# Side-chain swaps in a nanobody designed against a STAS-like domain-containing protein

The target was a STAS-like domain-containing protein from Pseudomonadota.

Target sequence: MNVGSISVTKQFSEYPAGRYRQDGKFSGEVFRDDLLAPSLKRHDVVEIDLDGAMGYGSSFLEEAFGGLVRKHHMDPKSLRKQLRFKSNDEPSLVDEIWVYIDDARA

Starting nanobody and first baseline, numbered sequentially along the chain: EVQLVESGGGLVQTGGSLRLSCTASGSILSFLVIGWYRQVPGTQYELVAGISRRGKLKYEDSVKGRFTISRDNAKNTLYLQMNSLKPEDTGMYYCAGIYYDSGALSWGQGTQVTVSS

Backbone model:
């Protein structure tokens, strides 16, 4: 079993923000396409550490994770098997992410 | 759009104190993160201190223990208490915030802080 790791603060930004690439280099679309989706395609499980960042806005999270379903056509049931989260700073982020993933199907 | 207006800058002697204020024209909780940046003449902008919507704090190492960021959500005002000021703290101080929903950046116009020896 092949496990990937992503630390948002160490590999992306302490200040993730924005939805699309034109919003900035630390936006949800950039995170999804440049880090998250490639890791999901190369690994059986991807562990995502959300701790340490100053926070996560709704447009960032919805584009990064909901966009896996909308733009990369990934299946929410498969994503529940493949994604693991560490979010001790704000445990409710994990529930919010799953709402975005589940709502993005169709 | 939420406008940010800084005040409280001025001239102060080494070891002195200043309190900067940043008043928002709307809810300060519209920002995921709001903070203070400074530009020392001839340098890049640097983060001085930031506070997240949830109250998480971040300080530049050189100001830790001397500066305190805080906010008053009811007055939609962000503060920077600057103690034990040094000449190297001289610069233009900007209030800036990242919107929670869009991730867009908003900047104030700045307030000058000058620390004499």
């Amino acid at each position: 079993m092949n496990v990937g790791s992503i630390s948002v603060t160490k590999q992306f930004s302490e200040y993730p923000a924005g939805r699309y690439r034109q919003d900035g280099k630390f936006s949800g679309e950039v995170f999804r396409d440049d880090l998250l989706a490639p890791s999901l395609k190369r690994h059986d499980v991807v562990e995502i550490d959300l701790d340490g960042a100053m926070g996560y806005g709704s447009s960032f999270l919805e584009e990064a994770f909901g966009g896996l379903v909308r733009k990369h056509h990934m299946d929410p049931k498969s994503l529940r098997k493949q994604l693991r989260f560490k979010s001790n700073d704000e445990p409710s982020l994990v529930d919010e992410i799953w709402v975005y993933i589940d709502d993005a199907r169709a | 759009e939420v406008q940010l207006v800084e005040s409280g800058g001025g001239l102060v002697q080494t070891g002195g104190s200043l309190r900067l204020s940043c008043t928002a024209s709307g809810s300060i909780l519209s920002f995921l993160v709001i903070g203070w940046y400074r530009q020392v003449p001839g340098t890049q902008y640097e983060l001085v201190a930031g506070i997240s919507r949830r109250g998480k704090l971040k300080y530049e190492d050189s100001v830790k223990g001397r500066f305190t960021i805080s906010r008053d959500n009811a007055k939609n005002t962000l503060y920077l208490q600057m103690n034990s000021l040094k000449p190297e703290d001289t610069g233009m101080y900007y209030c800036a915030g990242i919107y929670y929903d869009s991730g867009a950046l908003s900047w104030g116009q700045g307030t000058q802080v000058t620390v004499s020896s």

All structures and binding outcomes were computed, and none were measured.

## Isoleucine in place of Lys56, histidine in place of Tyr100

In the binder's CDR2, Lys56 lay against target Ala53 and Met54 and formed a salt bridge with Asp89. In CDR3, Tyr100 rested on target Gly57 and Ser58, making a backbone-to-backbone hydrogen bond with the serine. Relative to the baseline, predicted binding deteriorated. The variant had no reliable pose, and either swap could have been responsible.

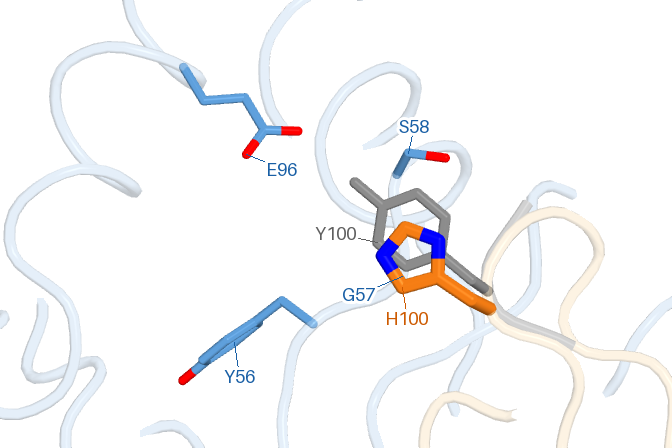
Histidine in place of binder Tyr100, with the old side chain gray, the new one orange, and target Tyr56, Gly57, Ser58 and Glu96 blue. Here and below, any dashes link polar atoms that lie close in one sampled model; the text counts only contacts that most of the models share.

## Tyrosine in place of Leu32, aspartate in place of Ser102

Binder Leu32, in CDR1, sat against target Gly55 and Tyr56, while Ser102, in CDR3, only grazed target Gly18, Arg19 and Ser59. Modelled binding after these swaps was worse than the baseline's. The binding geometry was uncertain, so a crowded ring at 32 and an unsuitable charge at 102 both remained possible causes.

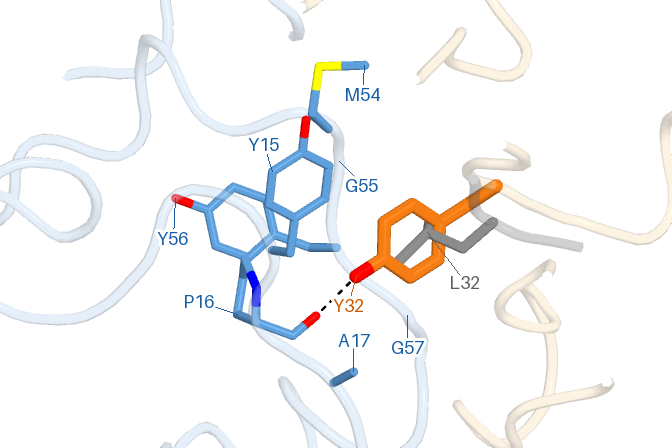
Tyrosine in place of binder Leu32, near target Tyr15, Gly55 and Tyr56.

## Arginine in place of both Lys58 and Tyr100

Binder Lys58, in CDR2, formed a salt bridge with target Glu14 and leaned on Met54. Binder Tyr100 covered target Gly57 and Ser58. With the two arginines, predicted binding suffered severely, and no trustworthy pose emerged. The swap at 58 conserved charge, making the loss of the flat ring at 100 the likelier cause.

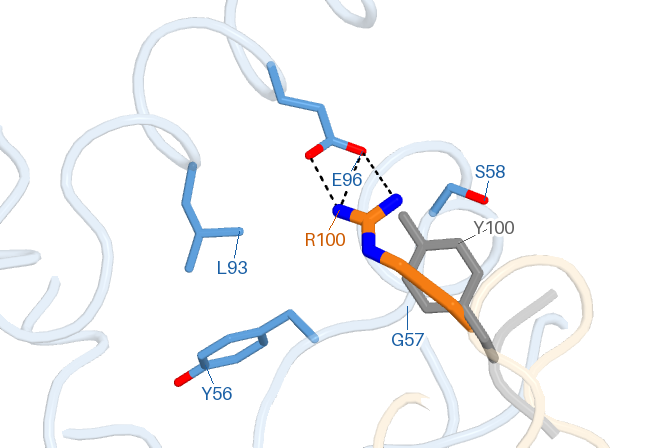
Arginine in place of binder Tyr100, near target Gly57, Ser58 and Glu96.

## Isoleucine in place of Lys56, asparagine in place of Lys58

These binder lysines paired with target Asp89 and Glu14, respectively, and both touched Met54. Against the baseline, computed binding declined. The variant could not be placed with confidence. Removing both charges at once may have left CDR2 poorly anchored, though neither lysine was shown to be individually necessary.

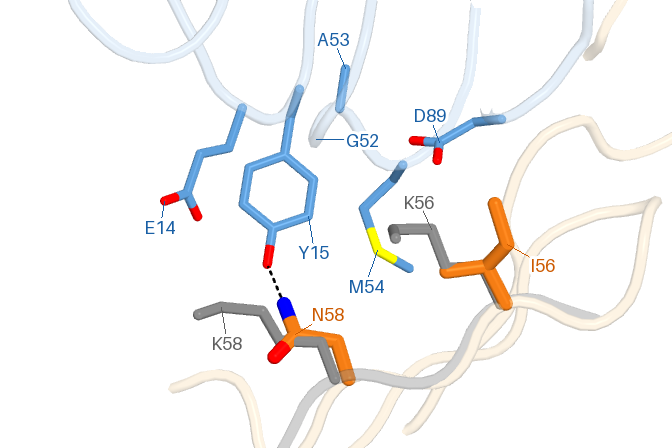
Isoleucine and asparagine in place of binder Lys56 and Lys58, near target Glu14, Met54 and Asp89.

## Arginine in place of both Lys56 and Tyr100

Binder Lys56 contacted target Ala53, Met54 and Asp89, and binder Tyr100 lay over target Gly57 and Ser58. Predicted binding was far worse than that of the baseline, with no dependable pose. Arginine at 100 had again accompanied a large loss, suggesting that a flexible, charged side chain was a poor substitute for the ring.

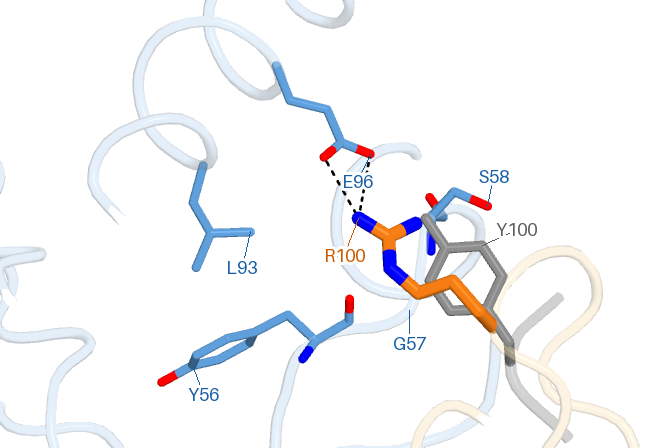
Arginine in place of binder Tyr100, beside target Ser58, Leu93 and Glu96.

## Methionine in place of Ile34, aspartate in place of Ser102

Binder Ile34, in CDR1, had no persistent target contact, and Ser102 brushed target Gly18, Arg19 and Ser59. With this pair, modelled binding suffered, and the pose was unresolved. The recurrence of aspartate at 102 cast suspicion on that charge, although methionine could also have disturbed the nanobody's own packing.

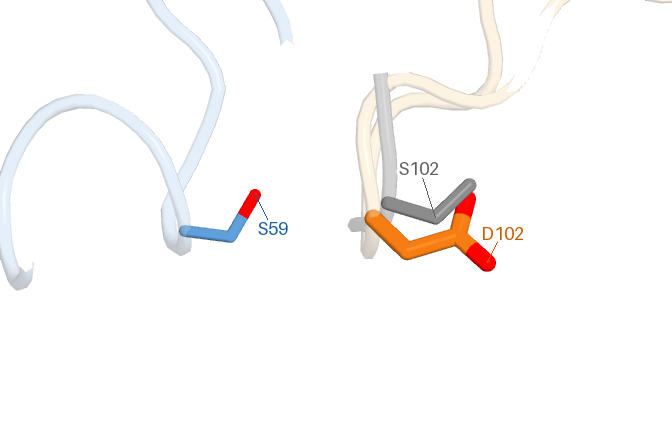
Aspartate in place of binder Ser102, near target Ser59.

## Isoleucine in place of Arg54, threonine in place of Ser102

Binder Arg54, in CDR2, lay against target Glu90 and formed a salt bridge with it. Ser102 sat loosely by target Gly18, Arg19 and Ser59. Relative to the baseline, predicted binding improved, and this variant became the new baseline.

Binder Ile54 still touched target Glu90, without the salt bridge, and Thr102 skimmed target Gly18 and Ser59. Binder Lys56 lost its contact with target Met54. The contacts did not explain the gain, but they suggested that the charge pair with Glu90 was dispensable. Exposed salt bridges often contribute little because water competes for both partners.

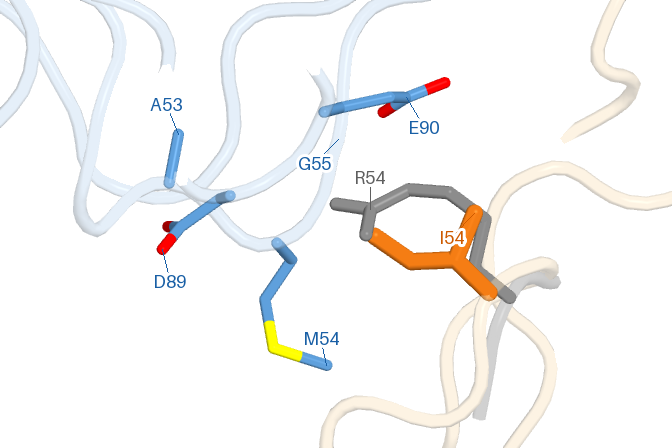
Isoleucine in place of binder Arg54, near target Met54, Asp89 and Glu90.

## Asparagine in place of Tyr100, lysine in place of Gly103

In the new baseline, binder Tyr100 retained its contacts with target Gly57 and Ser58 and also hydrogen-bonded to Glu96. Binder Gly103, also in CDR3, lightly touched target Gly18 and Ser59. Computed binding after the swaps was much worse than the baseline's, and no credible pose was found. Asparagine lacked tyrosine's reach and surface, while lysine may have crowded the loop.

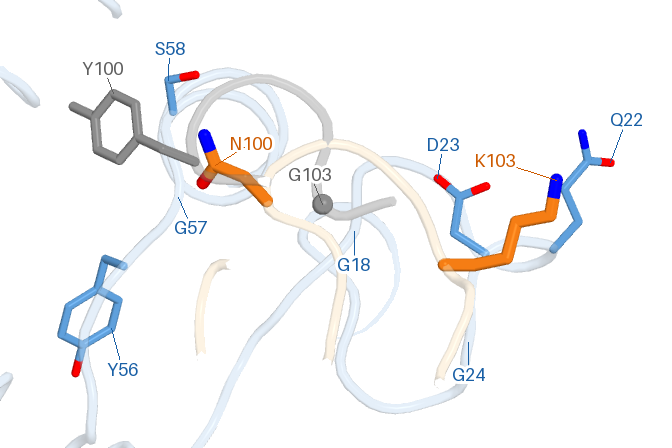
Asparagine and lysine in place of binder Tyr100 and Gly103, near target Gly18, Asp23 and Ser58.

## Serine in place of Thr102, glutamate in place of Leu105

Binder Thr102 grazed target Gly18 and Ser59, and Leu105, further along CDR3, made no lasting target contact. Predicted binding was essentially unaffected, and the baseline was kept.

Binder Ser102 brushed target Gly18 and Arg19, while Glu105 stayed clear. Binder Val33 shifted from target Met54 to Tyr15, and binder Tyr100 lost its bond to target Glu96. Both swapped positions appeared tolerant of these changes, unless opposing effects cancelled.

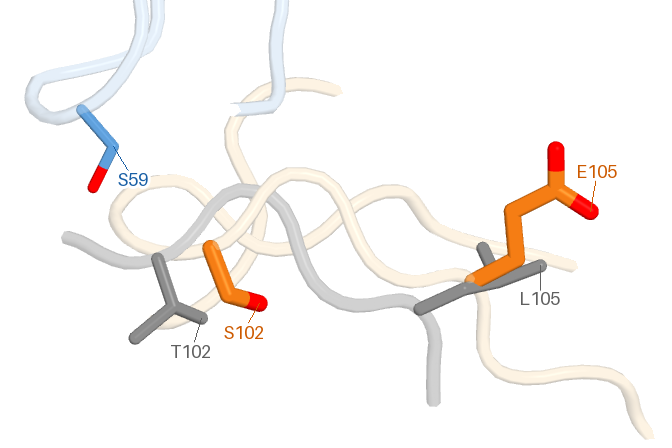
Serine and glutamate in place of binder Thr102 and Leu105, with target Ser59.

## Lysine in place of Tyr100, phenylalanine in place of Gly103

Binder Tyr100 engaged target Gly57, Ser58 and Glu96, while Gly103 made only glancing contact with target Gly18 and Ser59. Compared with the baseline, modelled binding deteriorated sharply, and the pose was unreliable. Lysine could in principle have paired with target Glu96, but the lost ring, the added bulk at 103, or both apparently outweighed any such benefit.

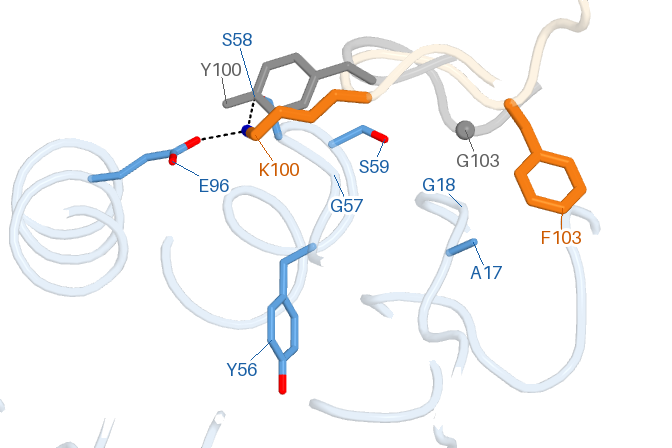
Lysine and phenylalanine in place of binder Tyr100 and Gly103, near target Gly18, Ser58, Ser59 and Glu96.

## Isoleucine in place of Ser52, leucine in place of Lys58

Both of these binder CDR2 residues touched target Met54, and Lys58 also paired with target Glu14. Expected binding was far below that of the baseline, with no secure placement on the target. Leucine could not form the salt bridge, and branched isoleucine may have been too large for the space beside the methionine.

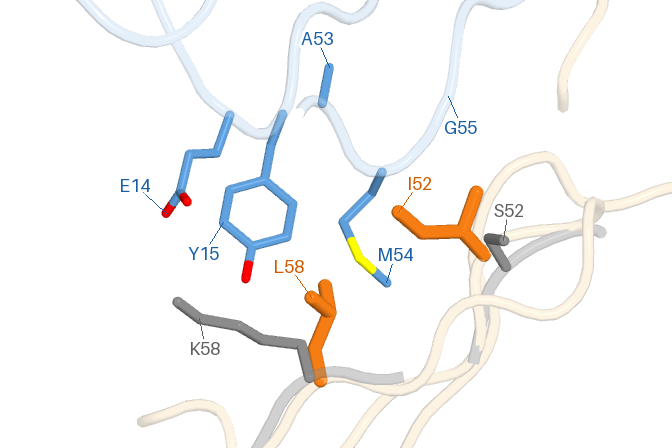
Isoleucine and leucine in place of binder Ser52 and Lys58, laid onto the earlier design's pose near target Glu14, Tyr15 and Met54.

## Phenylalanine in place of both Leu57 and Tyr100

Binder Leu57, in CDR2, had no consistent target contact. Binder Tyr100 lay on target Gly57 and Ser58 and hydrogen-bonded to Ser58 and Glu96. With the two phenylalanines, predicted binding suffered.

Binder Phe57 just reached target Met54. Binder Phe100 kept the Gly57 contact and the backbone bond to Ser58, but lost the packing against Ser58 and the bond to Glu96. The ring seemed sufficient to preserve a pose, while the missing hydroxyl or the swap at 57 may have weakened it.

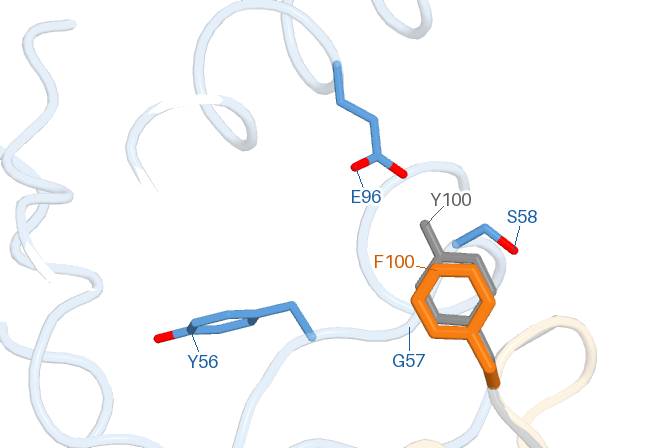
Phenylalanine in place of binder Tyr100, near target Gly57, Ser58 and Glu96.

## Lysine in place of Ser52, glutamine in place of Thr102

Binder Ser52 sat against target Met54, and Thr102 made faint contact with target Gly18 and Ser59. Relative to the baseline, computed binding fell steeply, and no convincing pose remained. Both enlargements at 52 had now accompanied large losses, consistent with limited room there, although glutamine may have contributed.

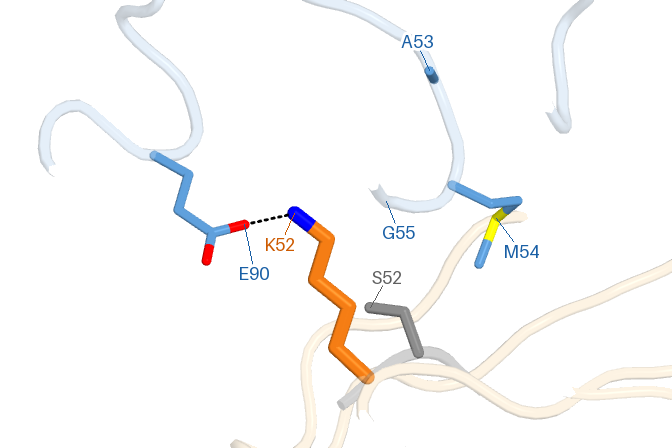
Lysine in place of binder Ser52, near target Ala53, Met54 and Glu90.

## Valine in place of Leu32, methionine in place of Lys56

Binder Leu32 rested on target Gly55, Tyr56 and Gly57. Binder Lys56 hydrogen-bonded to the backbone of target Ala53 and paired with Asp89. Predicted binding after these swaps was better than the baseline's, and both were carried forward.

Binder Val32 kept target Gly55 and Tyr56, while Met56 traded the polar bonds for packing against target Gly52 and Asp89. Binder Val33 and framework Leu47 both gained contact with target Tyr15. The pair may have let the nanobody settle against that ring. Unbranched methionine perhaps also fitted better than the isoleucine tried earlier, though neither swap was isolated.

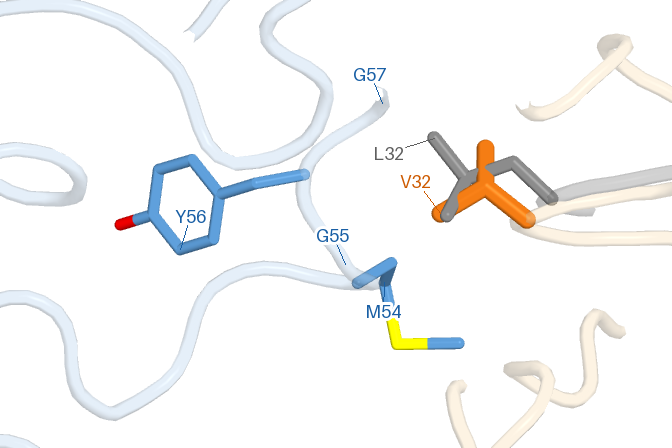
Valine in place of binder Leu32, near target Gly55, Tyr56 and Gly57.

## Phenylalanine in place of both Ile54 and Met56

Binder Ile54 touched target Glu90, and Met56 lay against target Gly52 and Asp89. With these swaps, modelled binding suffered greatly, and the baseline stood.

The rings still reached target Glu90 and Asp89, respectively, but the Gly52 contact disappeared, as did that between binder Val33 and target Tyr15. Two rigid, bulky side chains may have displaced the nanobody from its closer fit.

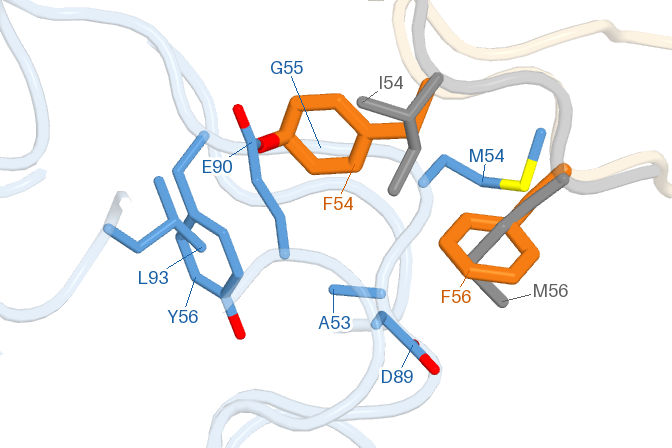
Phenylalanine in place of binder Ile54 and Met56, near target Met54, Asp89 and Glu90.

## Isoleucine in place of Val32, leucine in place of Asp101

Binder Val32 contacted target Gly55 and Tyr56, while Asp101, in CDR3, made backbone hydrogen bonds with target Ser58 and Ser59. Against the baseline, predicted binding deteriorated.

Binder Ile32 retained only target Tyr56, and Leu101 only the bond to Ser59. Binder Leu47 also lost target Tyr15. Extra bulk at 32 may have shifted the fit, or aspartate may have better suited the polar surroundings of these helical serines.

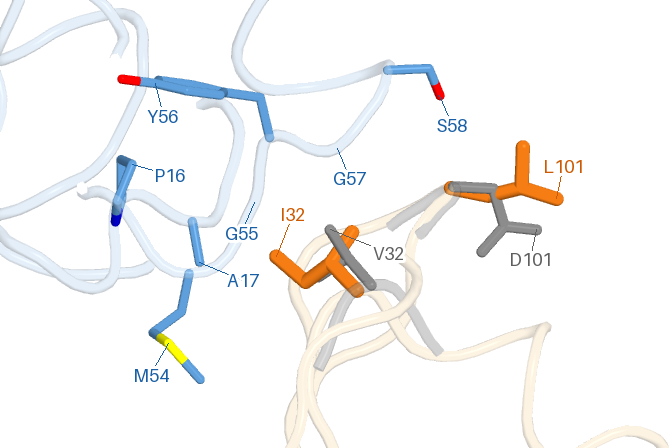
Isoleucine and leucine in place of binder Val32 and Asp101, near target Gly55, Tyr56 and Ser58.

## Methionine in place of Val33, arginine in place of Lys58

Binder Val33, in CDR1, touched target Tyr15 and Met54. Binder Lys58 paired with target Glu14 and leaned on Met54. Computed binding was better than that of the baseline, and both swaps were kept.

Binder Met33 contacted the same residues as valine, perhaps filling the space more fully. Binder Arg58 preserved lysine's contacts and added a hydrogen bond to the backbone of target Gly52, as its broad guanidinium group allowed. Either swap could have supplied the gain. The result also supported attributing the earlier loss with Arg58 to the accompanying arginine at 100.

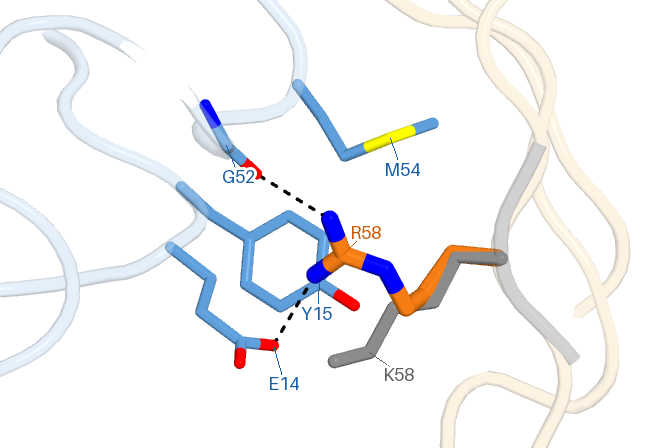
Arginine in place of binder Lys58, near target Glu14, Gly52 and Met54.

## Final design

This last variant was the best overall, with a confidently modelled interface and far better predicted binding than the start. It carried Val32, Met33, Ile54, Met56, Arg58 and Thr102.

Final sequence: EVQLVESGGGLVQTGGSLRLSCTASGSILSFVMIGWYRQVPGTQYELVAGISRIGMLRYEDSVKGRFTISRDNAKNTLYLQMNSLKPEDTGMYYCAGIYYDTGALSWGQGTQVTVSS

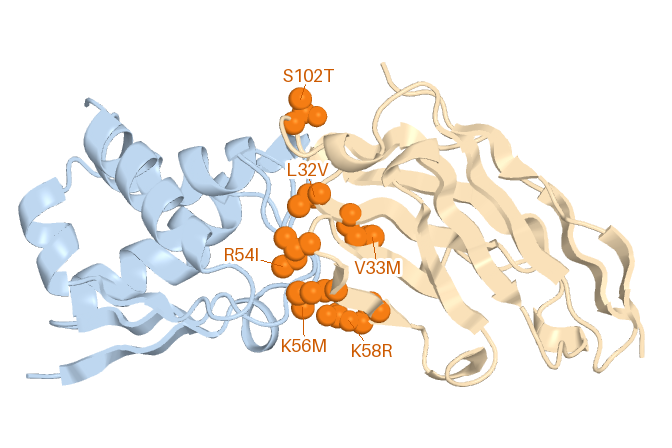
The whole final complex, with the target pale blue, the binder pale orange and side chains that differ from the start as orange spheres.

## What the predictions favored

The predictions favored close, largely nonpolar packing around target Tyr15 and the loop from Gly52 to Gly57. The binder supplied compact valine at 32 against Gly55 and Tyr56, methionine at 33 against Tyr15 and Met54, framework leucine at 47 against Tyr15, and small serine at 52 beside Met54. Aliphatic isoleucine at 54 and methionine at 56 suited the edge near target Asp89 and Glu90, despite its acidity. A positive charge appeared more useful at binder position 58, where arginine reached target Glu14 and the Gly52 backbone.

In CDR3, the predictions favored tyrosine at 100, with its ring over target Gly57 and Ser58 and a hydrogen bond to Glu96. Aspartate at 101 and a small hydroxyl-bearing residue at 102 completed the interface, with backbone hydrogen bonds to target Ser59.

Because swaps were always paired, the cautions were inferences. Predicted binding fell in variants that replaced binder Tyr100 or Asp101, enlarged Ser52 or Gly103, removed the charge at 58, put aspartate at 102, or placed aromatic rings at 32 or at both 54 and 56.